Designing a nanobody against an Acidobacteriota carrier domain-containing protein

The target is a carrier domain-containing protein from Acidobacteriota, and the sequence used may be just one domain of it. Its site combines a largely nonpolar helical face, edged by polar residues, with an adjoining loop rich in acidic side chains. Every structure and binding outcome here is computed, and nothing has been measured.

Target sequence: MNDAFILAGIRDVARKHVGWEGPIEPDMRLVEDLSLDSIKLLTLAIEVENRFQICLDPERDHELITVRDLVAAISHQISDTQKPEEENSHRDTEDTE

Starting nanobody sequence: QVQLVESGGGLVQAGGSLRLSCAASGRTFSRSPVGWFRQAPGKEREIVGAIVEVFKIEYYADSVRGRVTISRDYAQNTVYLQMNSLKPEDTAVYYCAARGFKDDSGKKIGAYEVYWGQGTQVTVSS

The two are predicted to dock like this:
């Protein structure tokens, strides 16, 4: 899945659930540039997992500093979730791909 | 099916301590966020705290900050809430909540659902 799709989802989550109305670009830092404190980071983690129907895995992606890092972490989990049962091309009911 | 079971509640005097446990039956916790919530009579359920491993943070509500600690024991597949310096205002039913589990083969499941336990009563007498 492409990074633009994932980035758009992150932007939607940030506006809707975190209250960030500014720009979100890959090089921005989650804490310093998006001003995310602990409750906002909790919200971001939960709502990103909801949006993409994944579980982020700190053993795979253990240093999420930038938006780009978060995009990569999401991308890895989308690929892993879809891999074994992807043969059934389908929509939003089970997967995405 | 996943069932979360809280334990460790009870009656304790103000100033005392309790450790609550949350076990997942039939499944292993994923590394997704896990948290503790509470609900006192006549009040809305409120977050007590949560672990967010992917961002390496722990969140605690202001009402309990400095008095509670959330921890995990991966070998025991259990999440804990240590509560110290308990106050009568901490009297509530305490719930653990988790998302994302692994089945027997290690496949991730339940990423988009929040599973709740049945709760354990904590009563702090003055």
């Amino acid at each position: 899945m492409n990074d633009a799709f994932i980035l758009a989802g992150i932007r939607d989550v940030a506006r809707k659930h975190v209250g960030w109305e500014g720009p979100i670009e890959p090089d921005m830092r989650l804490v310093e540039d998006l001003s995310l404190d602990s409750i906002k980071l909790l919200t971001l983690a939960i709502e990103v997992e909801n949006r993409f129907q994944i579980c982020l895995d700190p053993e795979r992606d253990h240093e999420l500093i930038t938006v780009r890092d978060l995009v990569a972490a999401i991308s890895h989990q989308i690929s892993d979730t879809q891999k074994p049962e992807e043969e059934n091309s389908h929509r939003d009911t089970e997967d995405t791909e | 099916q996943v069932q979360l079971v809280e334990s460790g509640g009870g009656l304790v005097q103000a100033g005392g301590s309790l450790r609550l446990s949350c076990a997942a039956s039939g499944r292993t916790f994923s590394r997704s966020p896990v948290g503790w919530f509470r609900q006192a009579p006549g009040k809305e359920r409120e977050i007590v705290g949560a672990i967010v491993e992917v961002f390496k943070i722990e969140y605690y509500a202001d009402s309990v900050r400095g008095r509670v600690t959330i921890s995990r024991d991966y070998a025991q597949n259990t999440v804990y809430l240590q509560m110290n310096s308990l106050k009568p205002e901490d009297t509530a039913v305490y719930y653990c909540a988790a998302r994302g589990f692994k089945d027997d083969s290690g496949k991730k499941i339940g990423a988009y659902e929040v599973y709740w336990g049945q709760g354990t009563q904590v009563t702090v007498s003055s």

Numbering runs sequentially along each chain, without an antibody scheme. At the start, the binder's CDR2 lies against the target's helical stretch from S38 to A45 and its loop at L56, P58 and L64. CDR1 meets target I46, E49, C55 and E59, while CDR3 reaches E49, N50, Q53, I54 and D57. All substitutions are in the binder, and each trial is compared with the parent, the best design up to that point.

With S30R+K56R, the predicted complex is much more loosely bound. In CDR1, R30 turns a faint contact with target C55 into a hydrogen bond to its backbone. In CDR2, R56 trades a hydrogen bond to the target's H62 backbone for a salt bridge with E63. Elsewhere, binder S32 and K108 lose polar links to target E49 and D57. These losses may contribute, but the effects of the two arginines cannot be separated here.

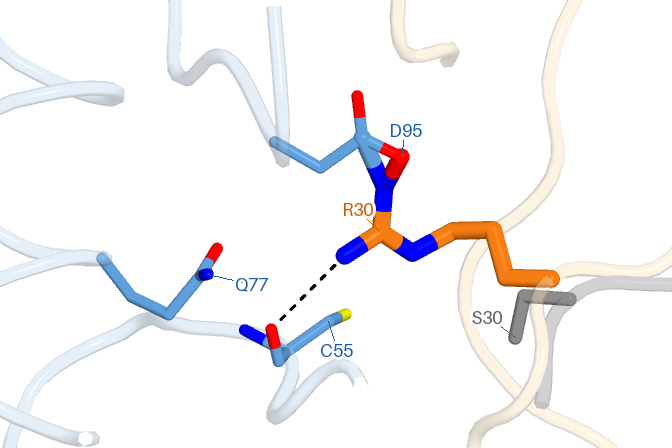
S30R with target C55, Q77 and D95, showing the old side chain in gray, the new one in orange and target residues in blue. In every panel, a dashed line is a polar contact in that particular model; the description keeps to bonds found in a majority of the models.

A50E+G100Y is predicted to be strongly affinity-reducing. In the parent, A50 of CDR2 rests against target L42 and G100 of CDR3 only grazes C55. The variant has no reliable placement on the target. A charge beside a leucine or a ring in place of glycine could each be disruptive.

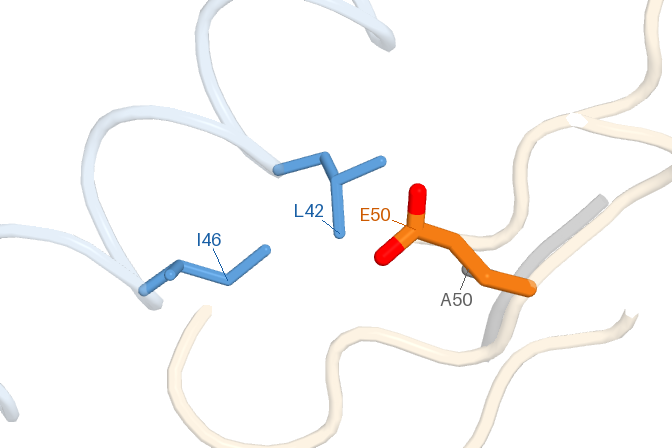
A50E near target L42 and I46, with the variant laid onto the earlier design's pose.

The binder bearing P33A is expected to engage the target less tightly than the parent does. This CDR1 proline sits against target I46, whereas alanine just brushes L42. Polar contacts appear elsewhere, but they apparently do not make up for the smaller nonpolar surface.

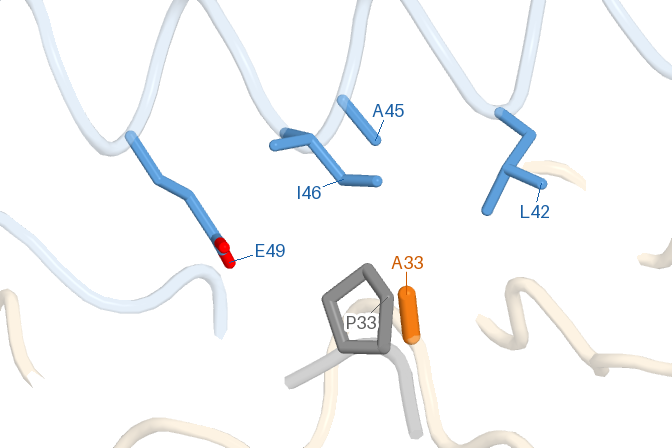
P33A with target L42, A45, I46 and E49.

With Y59Q, the modelled complex seems far more loosely bound. The CDR2 tyrosine covers target S38, I39 and L42, and with glutamine the binder cannot be placed with confidence. A flexible amide is probably a poor substitute for a broad ring on this mostly nonpolar patch.

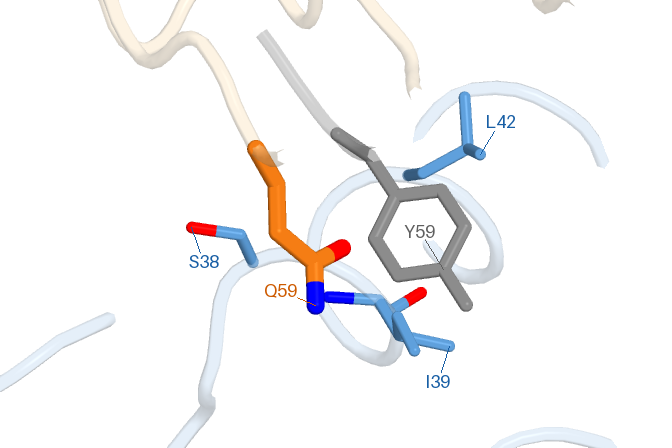
Y59Q with target S38, I39 and L42.

For V54Q+I57Q, the prediction is a large loss of affinity. In CDR2, V54 lies against target L56 and L64, but Q54 meets P58 instead. Q57 keeps the isoleucine's contacts with target S38 and L41, while binder F55 loses L44. Polar groups among these leucines are a plausible cause, though neither substitution is tested alone.

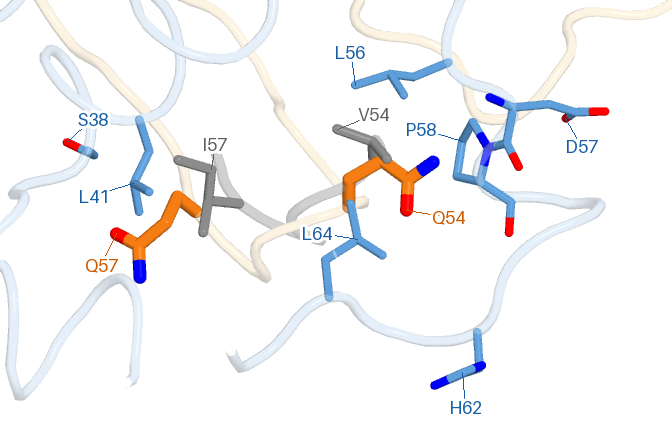
V54Q+I57Q with target S38, L41, L56, D57, P58, H62 and L64.

The binder bearing P33I is predicted to hold the target more tightly than the parent does. Isoleucine keeps the contact with target I46 and adds A45, suggesting that a branched hydrocarbon suits this helical surface. Binder F55 also reaches target L70, V54 forms a backbone hydrogen bond with L64, and Y112 hydrogen-bonds to Q53, although K108 loses its salt bridge with D57. This variant becomes the parent.

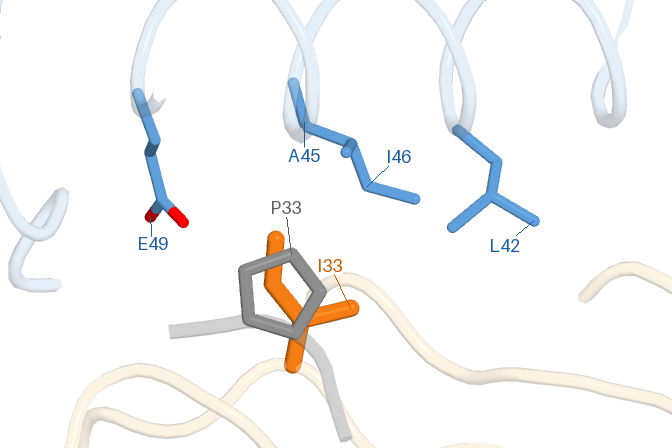
P33I with target L42, A45, I46 and E49.

With I33N+E53D, the computed complex is more loosely bound. N33 only skims target A45, I46 and E49, while the shorter acid at CDR2 position 53 still meets P58. The contacts point toward lost nonpolar packing at 33, but E53D could also contribute.

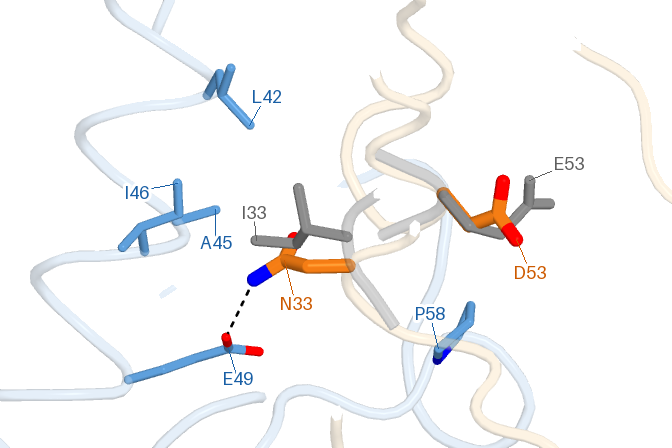
I33N+E53D with target L42, A45, I46, E49 and P58.

I57Y is modelled as affinity-reducing. Tyrosine retains the contacts with target S38 and L41 and adds hydrogen bonding to S38, including its backbone. Binder F55, however, loses target L70. The larger ring may unsettle neighbouring packing by more than its hydrogen bonding repays.

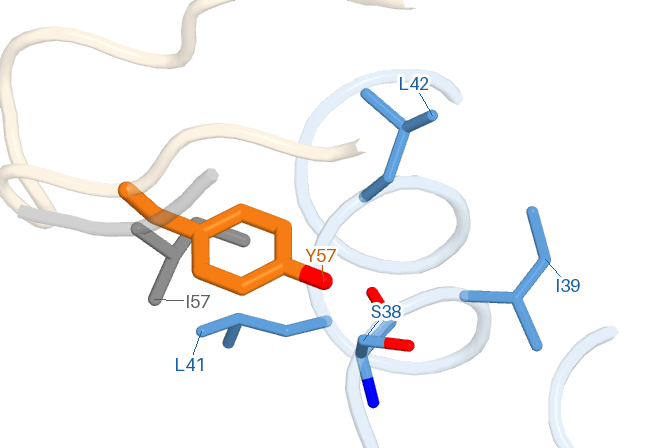
I57Y with target S38, I39, L41 and L42.

The binder bearing S30R+Y112P is expected to engage the target more tightly than the parent does. Where serine has no lasting contact, R30 forms a salt bridge with target E59, taking over from binder R31. In CDR3, P112 gives up the tyrosine's hydrogen bond to target Q53 but lies against both Q53 and C55. Binder S32 gains a backbone hydrogen bond with target L56, and F101 reaches I54 and C55. Closer seating on the loop may explain the gain, and both substitutions are carried forward. Since S30R also appears in the unfavorable first trial, it cannot be assumed to help alone.

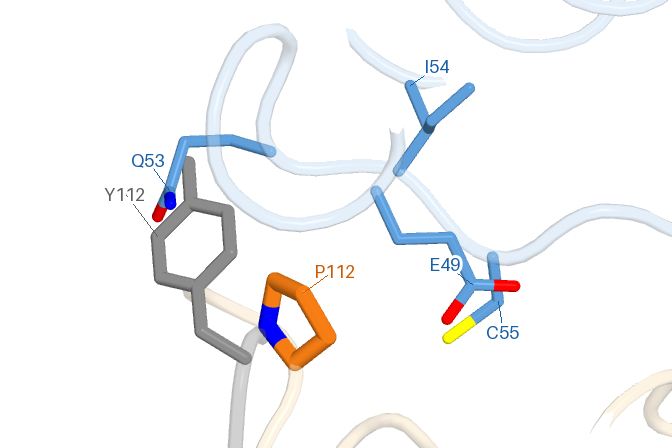
Y112P with target E49, Q53, I54 and C55, with the old binder laid onto the new pose.

With Y59I, the predicted complex is much more loosely bound. Isoleucine touches the same target residues as tyrosine, S38, I39 and L42, yet in CDR1, R30 loses its packing against E59 and S32 loses its hold on L56. Nonpolar character alone seems insufficient at 59, where the ring may help set the angle of the whole binder.

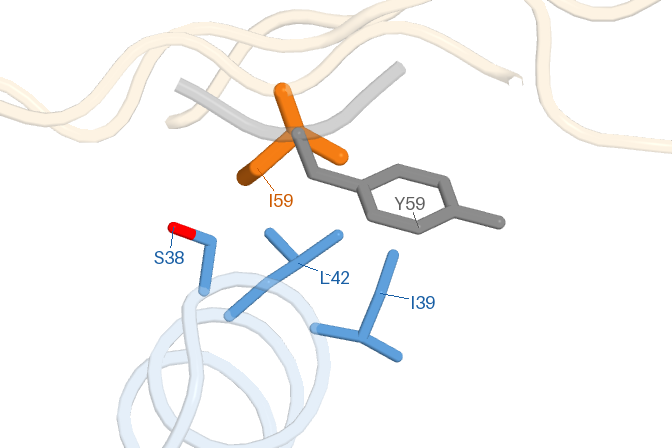
Y59I with target S38, I39 and L42.

R31P is predicted to be affinity-enhancing. The CDR1 arginine only grazes target C55, L56 and P58, and proline merely brushes P58, so direct contact does not explain the result. The binder shifts: S32 hydrogen-bonds to target E49, and K102 of CDR3 forms salt bridges with D57 and E59. In exchange, S32 loses its backbone bond to target L56, F55 loses L44 and F101 loses I54. Proline may stiffen CDR1 in a useful shape, and it joins the parent.

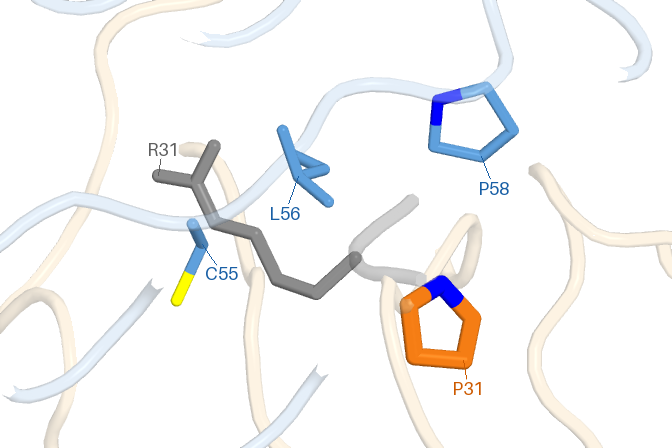
R31P with target C55, L56 and P58.

The binder bearing I33N+Y59L is modelled as gripping the target far less tightly than the parent does. N33 leaves target A45 and I46 for L42, while L59 keeps the tyrosine's partners. In CDR2, A50, V52 and F55 lose target L42, A45 and L70, respectively. Either substitution could be responsible, and the result agrees with earlier trials that put asparagine at 33 or remove the ring at 59.

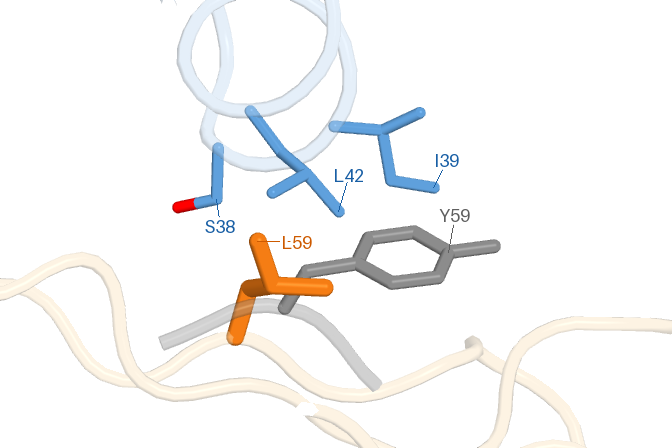
Y59L with target S38, I39 and L42.

With K56R, the computed complex seems about as tightly bound as before, and the parent is kept. Lysine already lies against target E63, and arginine adds a salt bridge to it. Competition from water may leave such a charge pair with little net value.

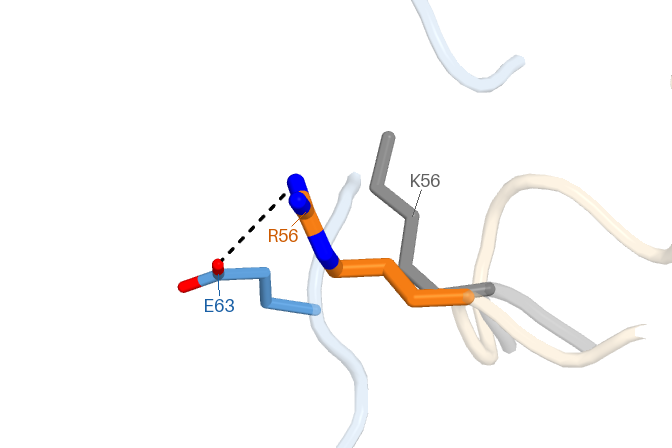
K56R with target E63.

For R99N, the prediction is a steep drop in affinity. This CDR3 arginine forms a salt bridge with target E49, hydrogen-bonds to N50 and the I46 backbone, and lies against C55. Asparagine keeps only a hydrogen bond to E49 and the C55 contact. It probably lacks both the reach and the charge to tie these residues together.

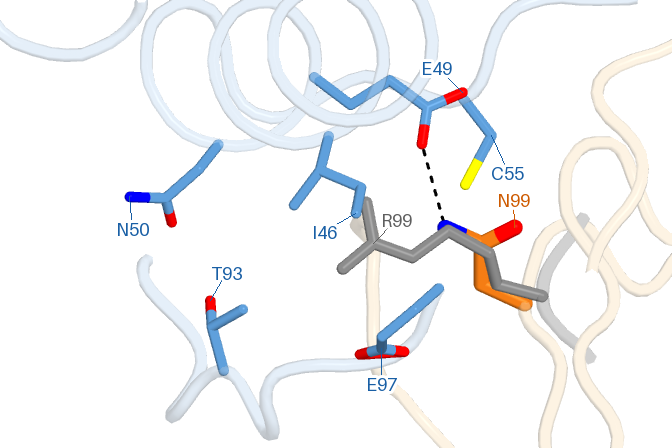
R99N with target I46, E49, N50, C55, T93 and E97.

The binder bearing I33V is expected to engage the target about as tightly as the parent does, so isoleucine stays. Valine loses the packing against target A45 and I46 and only skims L42 and E49, while binder F55 regains L44. A branched nonpolar side chain at 33 may therefore matter more than its exact contacts.

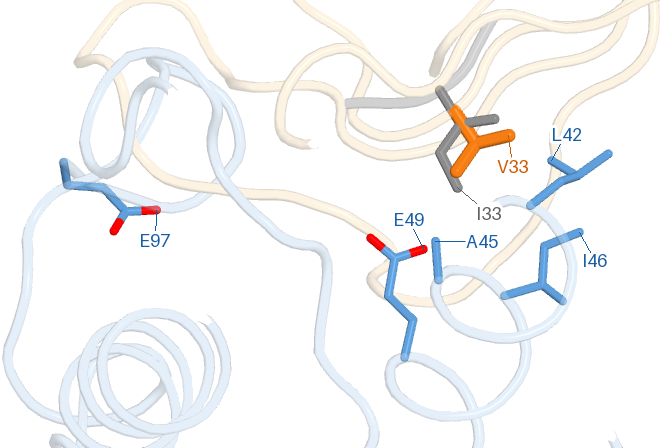
I33V with target L42, A45, I46, E49 and E97.

With A50G+I57Y, the modelled complex seems more loosely bound. Glycine gives up the alanine's contact with target L42, and Y57 again meets S38 and L41, hydrogen-bonding to the S38 backbone. I57Y alone is unfavorable on an earlier parent, so the cost of A50G remains unclear.

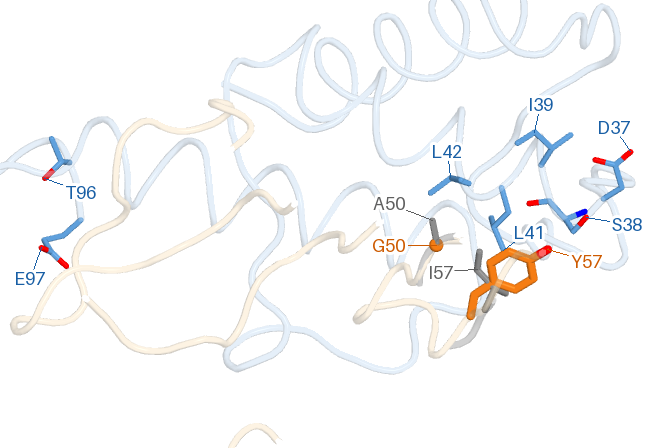
A50G+I57Y with target D37, S38, I39, L41, L42, T96 and E97.

The best design overall carries S30R+R31P+P33I+Y112P. It is predicted to bind far more tightly than the starting nanobody, with a confidently modelled interface.

Final sequence: QVQLVESGGGLVQAGGSLRLSCAASGRTFRPSIVGWFRQAPGKEREIVGAIVEVFKIEYYADSVRGRVTISRDYAQNTVYLQMNSLKPEDTAVYYCAARGFKDDSGKKIGAPEVYWGQGTQVTVSS

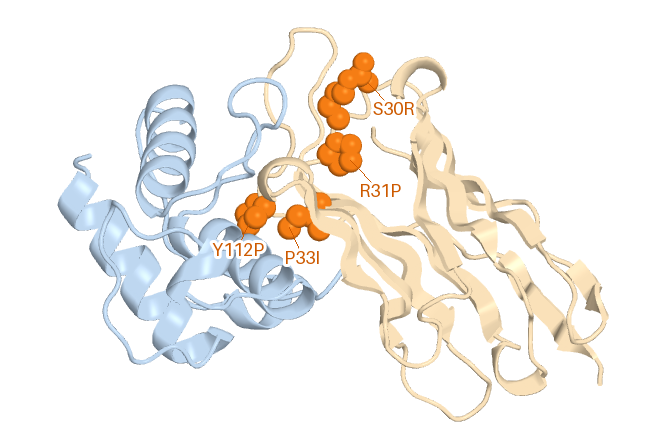
The whole final complex, with the target in pale blue, the binder in pale orange and side chains that differ from the start as orange spheres.

Against this target, the predictions favor nonpolar coverage of the helical face, with charged contacts along its edge. The clearest preferences in the binder are tyrosine at 59 over target S38, I39 and L42, arginine at 99 beside E49 and N50, and isoleucine or valine at 33. Isoleucine is preferred to tyrosine at 57. A50 and V54 are worth keeping, though they are changed only in pairs. V52 and F55 are never varied, but F55 sits centrally among target L30, L41, A45, L64 and L70.

Along the target loop, the predictions favor proline at binder position 31 and the combination of R30 with P112, leaving R30 and K102 facing the acidic E59 and D57. Either lysine or arginine serves at 56. They disfavor losing the ring at 59, replacing R99 with a short neutral side chain, shrinking 33 to alanine and, on the evidence of paired substitutions, putting polar groups at 33, 50, 54 or 57. An added hydrogen bond or salt bridge is not by itself a sign of tighter predicted binding.